A minibinder against a PqqD family protein

The binder covered a run of exposed strands, and the helices beside them, on a PqqD family protein from Candidatus Schekmanbacteria. It was a 94-residue minibinder that met this surface with helices, a loop and a short strand.

Target sequence: MLNNESIVEKNPSILCTELDNEAVLLDLETKCYYGLNEVALQIWNLINGTRKINSIAENICKLFEVAPEKALGSVTKLVKEFEDNGLVTVKSSSGNKPE

Starting binder: MSRSSLSPSPLARAILAFSALRFLDRYFPDEDEEFDFDGYIGVFKMEEMIEDLPSSLGELAEEFLDELSEEEQRRAGQEALDEGVEIYKERRRQ

Backbone model:
Amino acid sequence: MLNNESIVEKNPSILCTELDNEAVLLDLETKCYYGLNEVALQIWNLINGTRKINSIAENICKLFEVAPEKALGSVTKLVKEFEDNGLVTVKSSSGNKPE
Amino acid sequence: MSRSSLSPSPLARAILAFSALRFLDRYFPDEDEEFDFDGYIGVFKMEEMIEDLPSSLGELAEEFLDELSEEEQRRAGQEALDEGVEIYKERRRQ
Repeated sequence: MLNNESIVEKNPSILCTELDNEAVLLDLETKCYYGLNEVALQIWNLINGTRKINSIAENICKLFEVAPEKALGSVTKLVKEFEDNGLVTVKSSSGNKPE
Repeated sequence: MSRSSLSPSPLARAILAFSALRFLDRYFPDEDEEFDFDGYIGVFKMEEMIEDLPSSLGELAEEFLDELSEEEQRRAGQEALDEGVEIYKERRRQ
């Protein structure tokens, strides 16, 4: 379950190439294409296996100059969509503490 | 015999790049829309992008990828994806 302290990492089978402010992803395991709009791409680019959802949202808030609550809501929703599509996985905090 | 002669590899790579280009042509999320903060993900299967081709060609592309090691799959897939996007970008610059 995702929350503000969750950390996610990209599924290594996901390829990405950028098209202006947007992107195309290809999942090699499922053979599915994904199109990411500008906001989705920026969130995708902030997922590095060590950033918490809250930290991603802080960056998005600054980048797009939106209210913190709006940024957190949008980031949480979109990362959940990434997870539901198998593009990311939720990391356990055991073993490696990214903080 | 090398992979470069009469190999399905060049055809399979072309089909993969074509499928990426077809995806871009059919689905280009929000490129021309006024900015909206809501993120968006559009999803399509590769086989849907080439469904108007004989199904054996789609199967060839998938079998080509499945026969490679994971590292080779990633490289080949990335090259095909980049090629499709580069063709798409070049068309827009006209």

All structures and effects on binding described here were computed, not measured, and may be mistaken. Every replacement was in the binder, and each mutant was compared with the parent, the best design up to that point.

The first mutant combined G42S and L65W, and predicted affinity rose. Ser42, in the binder's strand, kept glycine's backbone hydrogen bond to target Gly35, while Trp65 made no steady contact. Serine may have stiffened the strand, but neither replacement could be credited alone. Both were carried forward.

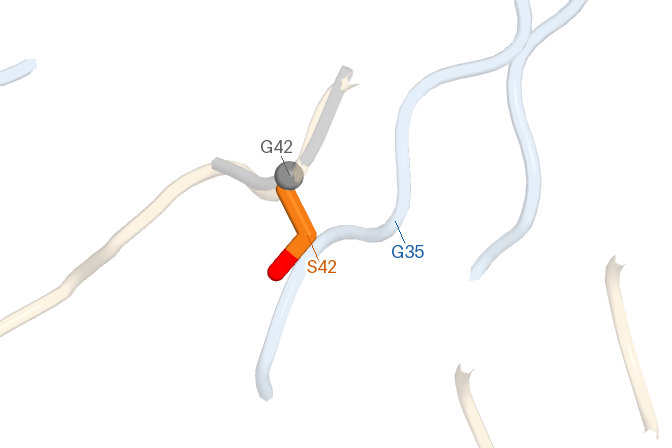
G42S beside target Gly35, with the old side chain gray, the new one orange and target residues blue. Throughout, dashed lines are the polar contacts of just the one model drawn; a bond that most other predictions lack is treated as absent in the text.

With L16N, S42Y and D82Q, predicted affinity fell sharply. In the parent, binder Leu16 had touched target Leu26 and Tyr33, Ser42 had paired with Gly35, and Asp82 had hydrogen-bonded to Thr17. The mutant could not be placed reliably on the target, leaving the cause unclear.

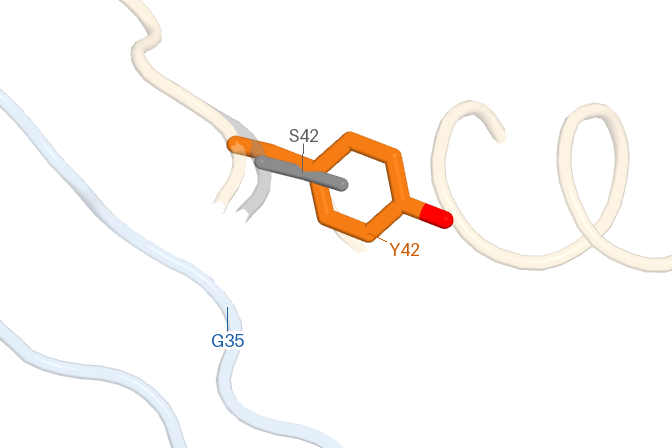
S42Y beside target Gly35.

The F28T and D38H mutant underperformed in silico. Binder His38 kept the backbone hydrogen bond to target Asn37, but the small Thr28 lost phenylalanine's contact with target Leu19 and Glu22. That lost packing was a plausible cause.

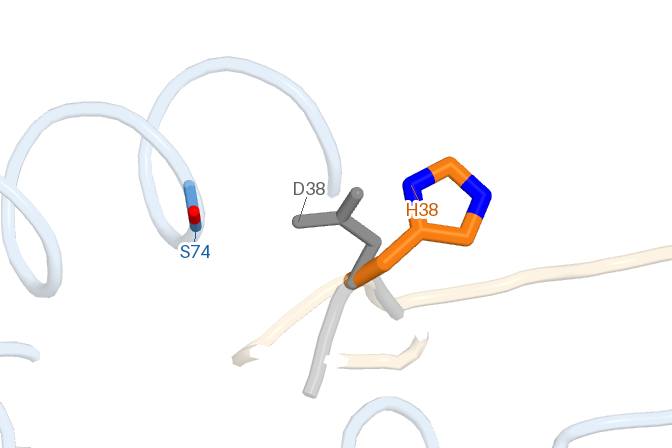
D38H with target Ser74.

F23N alone brought a large fall in predicted affinity. The ring, on the binder's first helix, had lain across target Val24, Tyr33, Tyr34 and Gly35, and with asparagine no dependable binding arrangement emerged. A small polar amide was probably a poor cover for this largely nonpolar patch.

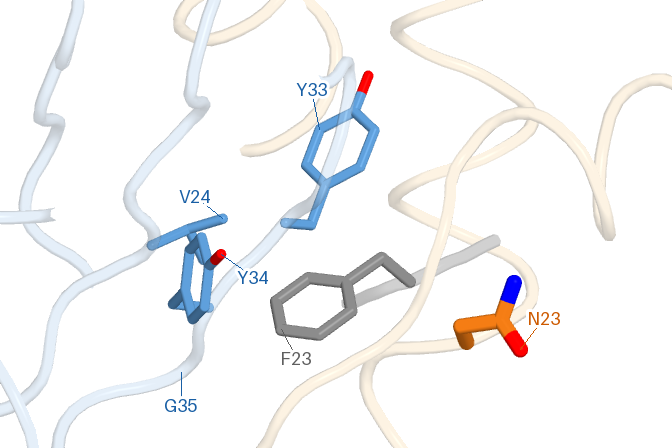
F23N with target Val24, Tyr33, Tyr34 and Gly35.

Next came E33R, V43K and K45P, which together outperformed the parent in silico. Binder Glu33 had made no lasting contact, whereas Arg33 formed a salt bridge with target Glu22. Lys43 kept valine's contact with target Tyr34 and also reached Cys32, while Pro45, like the lysine before it, only grazed the target. This mutant became the parent.

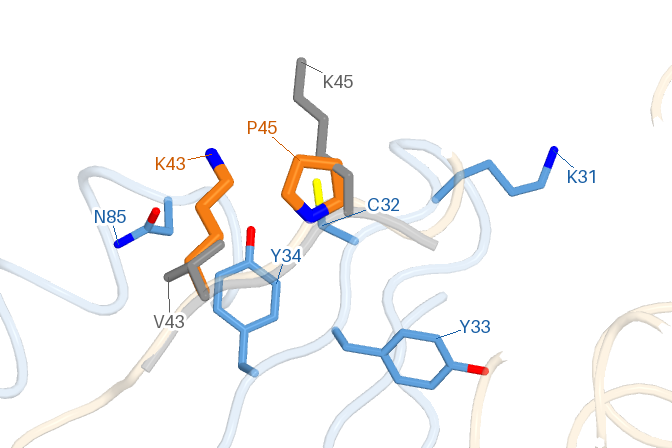
V43K and K45P with target Lys31, Cys32, Tyr33, Tyr34 and Asn85.

Predicted affinity dropped steeply with D36Y, L81Y and Y88W. Binder positions 36 and 88 kept their contacts. Leu81, on the fourth helix, had rested on target Leu15 and Thr17, but tyrosine left Leu15 and reached Val24, Leu26 and Tyr33. Binder Leu16 and Tyr27 lost hydrogen bonds to the target, suggesting that the ring disturbed the neighboring fit.

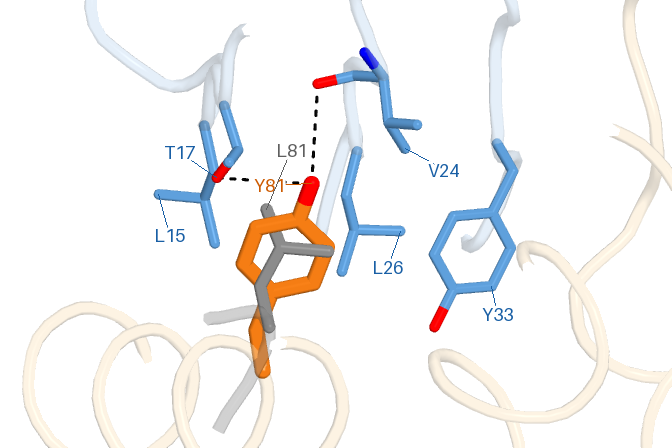
L81Y with target Leu15, Thr17, Val24, Leu26 and Tyr33.

Y40R left predicted affinity essentially unchanged, and the parent was retained. Arginine in this binder loop kept tyrosine's backbone hydrogen bonds and packing with target Asn37, so the aromatic ring appeared dispensable.

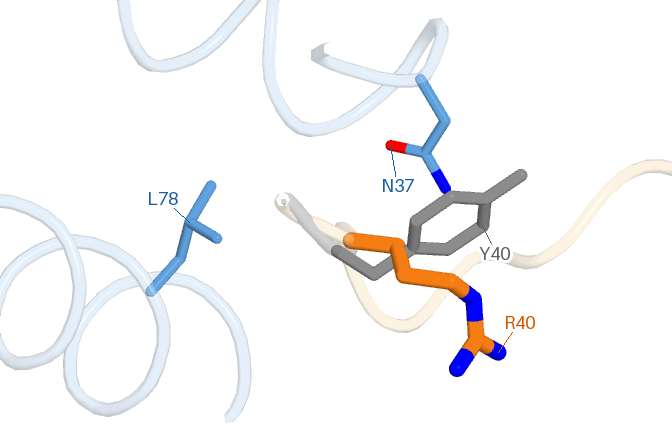
Y40R with target Asn37 and Leu78.

The mutant carrying R33E and L81F underperformed badly in silico. Restoring glutamate removed the salt bridge to target Glu22. Binder Phe81 touched more of the target's strands than leucine had, including Val24, Leu26 and Tyr33. As with tyrosine, the wider contact may have reflected crowding, though the charge reversal confounded this reading.

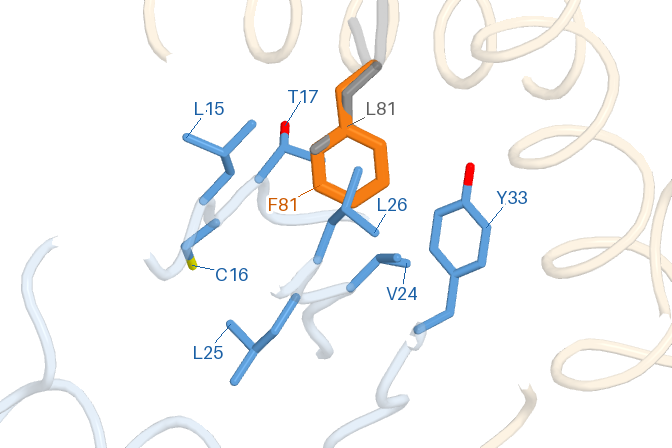
L81F with target Leu15, Thr17, Val24, Leu26 and Tyr33.

When R33L was made by itself, predicted affinity fell. Leucine could not form the salt bridge to target Glu22, and binder Tyr27 also lost its hydrogen bond to that residue. This isolated a contribution from Arg33, most likely through its positive charge.

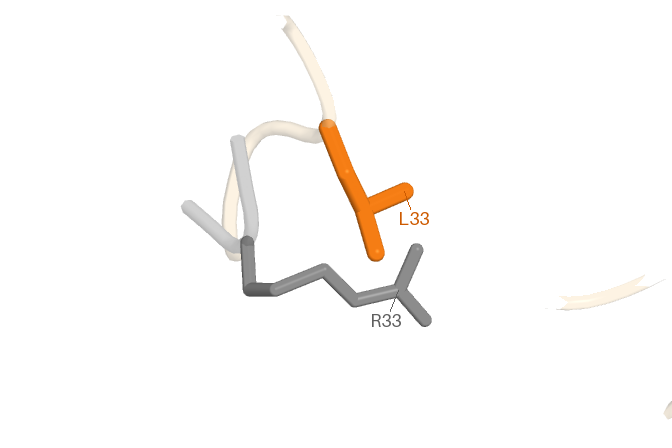
R33L, with the old binder laid onto the new pose and no target residue close enough to be drawn.

R33I with M46H also underperformed in silico. Isoleucine again gave up the bridge to target Glu22. Met46, on the binder's second helix, had nestled against target Leu26, Lys31 and Tyr33, whereas the more polar histidine held only Lys31. Either loss could have mattered.

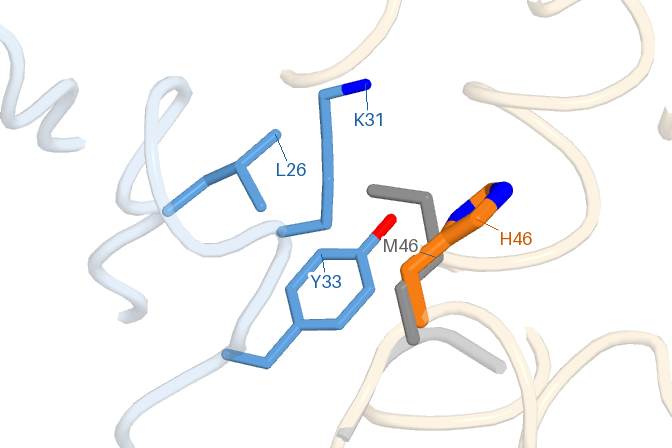
M46H with target Leu26, Lys31 and Tyr33.

A large fall in predicted affinity followed Y40A, M49V and E59R. Binder Ala40 kept the backbone pairing with target Asn37 but lost the packing, and nearby Phe37 slipped away from target Phe64 and Val66. Val49 scarcely reached target Tyr33, which methionine had contacted, and position 59 stayed clear of the interface. The shorter side chains probably left gaps.

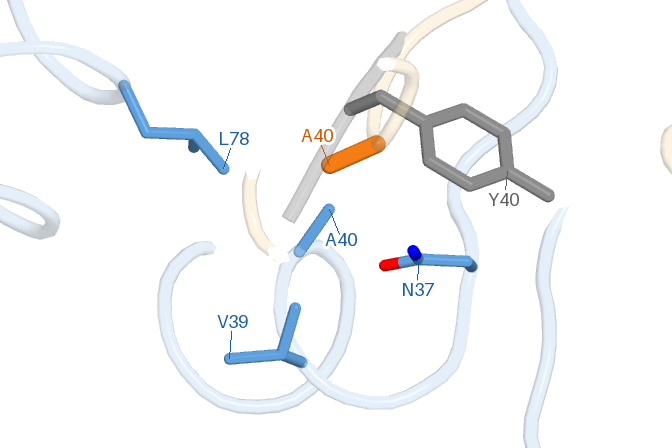
Y40A with target Asn37, Val39, Ala40 and Leu78.

Combining F28Q, R74E and Q78F lowered predicted affinity. Binder Gln28, like threonine earlier, lost contact with target Leu19 and Glu22. Glu74 only brushed target Leu15 and Leu28, where arginine had packed, and Phe78 traded a hydrogen bond to the Cys16 backbone for contact with Leu15. That new contact apparently did not offset the losses.

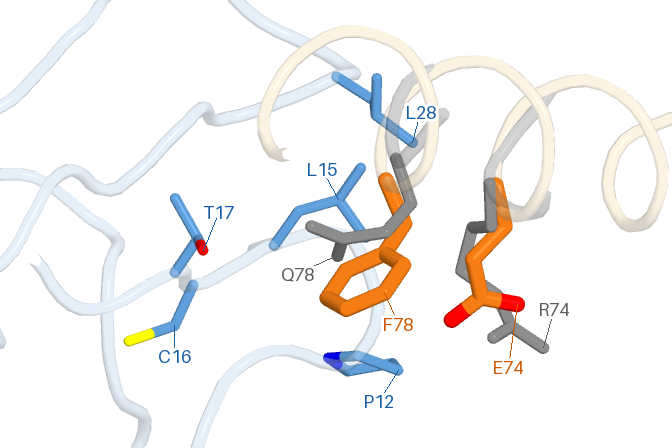
R74E and Q78F with target Pro12, Leu15, Cys16, Thr17 and Leu28.

The L24Q and M46L mutant underperformed the parent in silico. Binder position 24 had little contact either way. Leu46, like histidine, held target Lys31 but lost Leu26 and Tyr33. Since leucine is also hydrophobic, methionine's unbranched reach seemed to be what suited this site.

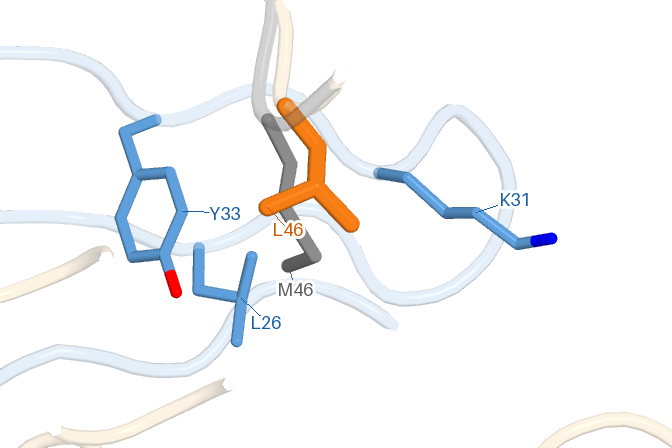
M46L with target Leu26, Lys31 and Tyr33.

With Q78R alone, predicted affinity rose. The local contacts did not explain why, since arginine lost glutamine's hydrogen bond to the target's Cys16 backbone and only skimmed Leu15 and Cys16. Elsewhere, binder Trp65 settled against target Leu28 and Lys31, and Pro45 against Cys32. Arg78 was carried forward.

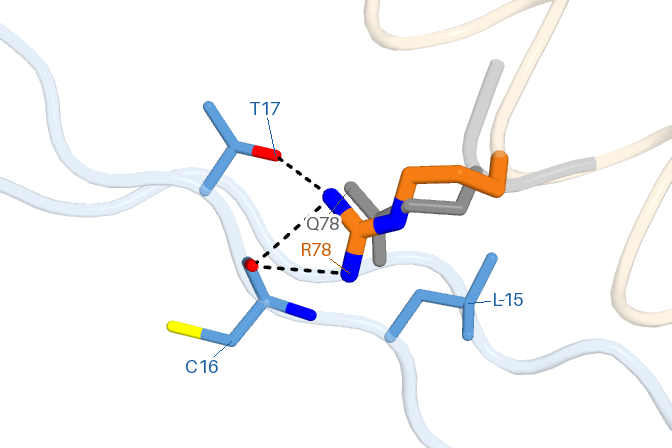
Q78R with target Leu15, Cys16 and Thr17.

E31P and R74Q together underperformed by a wide margin in silico. Binder position 31 had no stable contact before or after, though proline could have altered its loop. Gln74 kept arginine's hydrogen bond to the backbone of target Pro12 but lost its packing on Leu15. Binder Trp65 and Asp66 also let go of target Lys31, hinting at a broader shift.

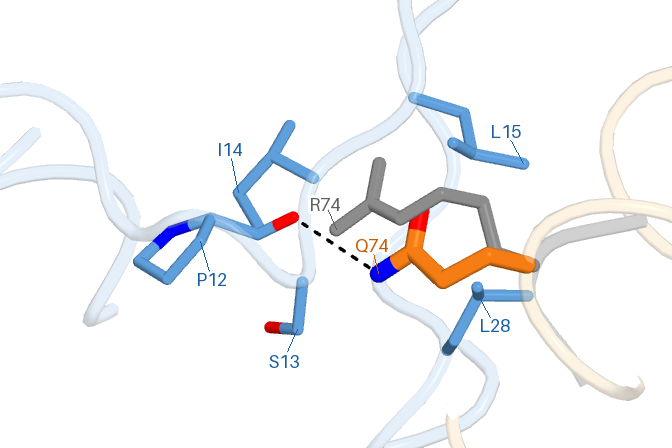
R74Q with target Pro12, Ser13, Ile14, Leu15 and Leu28.

Predicted affinity fell with L16I, D38E and Y40A. Binder Ile16 gained a backbone hydrogen bond to target Tyr33, and Glu38 a salt bridge to Lys77. Ala40 touched target Leu78 but again lost its packing on Asn37, and binder Phe37 again left target Phe64 and Val66. The repetition suggested that a long side chain at position 40 supported the loop.

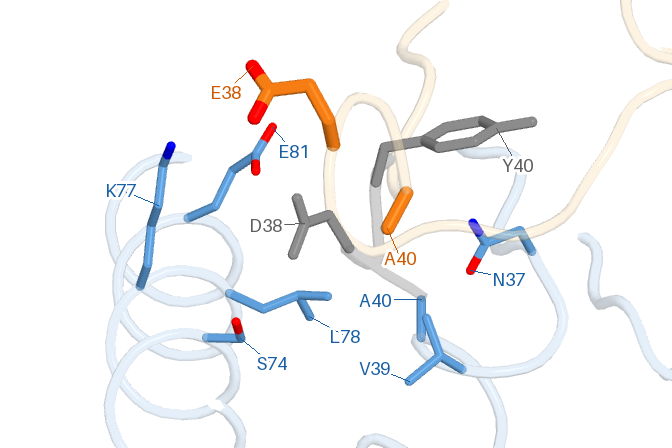
Y40A and D38E with target Asn37, Val39, Ser74, Lys77 and Leu78.

The A20V and F44A mutant outperformed the parent in silico. Binder Val20 still lay against target Tyr33, though without alanine's backbone hydrogen bond, and Ala44 preserved the backbone pairing with that tyrosine. Binder Phe28 spread onto target Ala23 and Gly35, and Leu24 onto Val24, while Tyr27 lost contacts. Repacking may have produced the gain, and both replacements were kept.

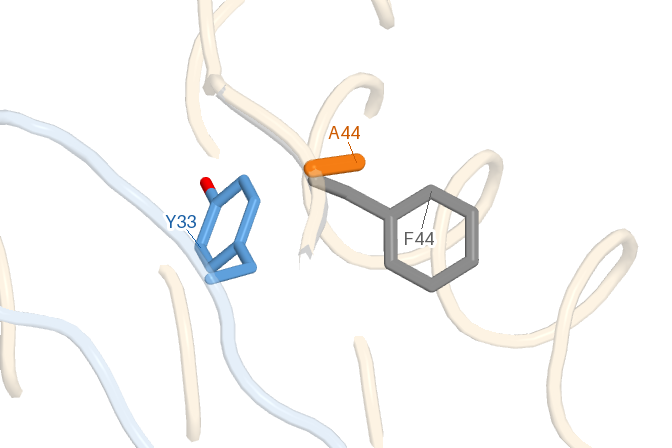
F44A beside target Tyr33.

That mutant was the best design overall, with a confidently modelled interface and predicted affinity far above the start. It carried A20V, E33R, G42S, V43K, F44A, K45P, L65W and Q78R.

Final binder: MSRSSLSPSPLARAILAFSVLRFLDRYFPDEDREFDFDGYISKAPMEEMIEDLPSSLGELAEEFWDELSEEEQRRAGREALDEGVEIYKERRRQ

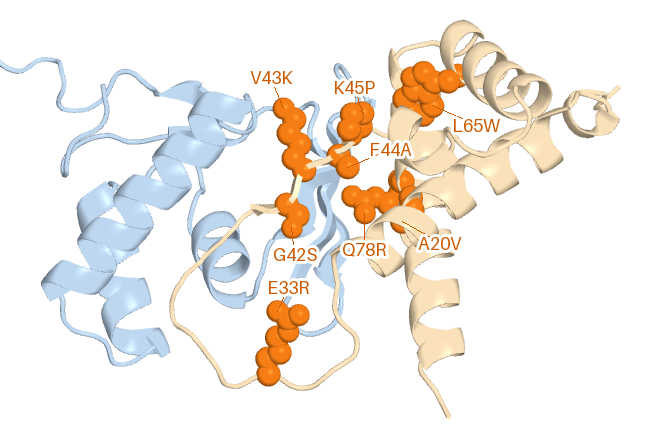
The final complex, with the target pale blue, the binder pale orange and side chains that differ from the start as orange spheres.

The predictions favored a binder strand paired with the target's Tyr33 to Gly35 backbone, where serine at 42 and alanine at 44 sufficed. Around it, they favored hydrophobic cover of the target's strands: binder Phe23 over Val24 and Tyr33, Phe28 over Leu19, and methionines at 46 and 49 reaching Tyr33. Binder Phe37 and Ile41 packed against the target's helices, although neither was varied.

Arginine was favored at binder positions 74 and 78, which in the final model hydrogen-bonded to target Pro12, and to Cys16 and Thr17, respectively. It was also favored at 33, near target Glu22, although that salt bridge was absent from the final model. Position 40 accepted a long side chain, either tyrosine or arginine.

The clearest changes to avoid were asparagine at binder position 23 and loss of the positive charge at 33. On weaker evidence from combined replacements, the predictions also disfavored polar residues at 28, alanine at 40, shorter side chains at 46, 49 and 74, and aromatic rings in place of Leu81.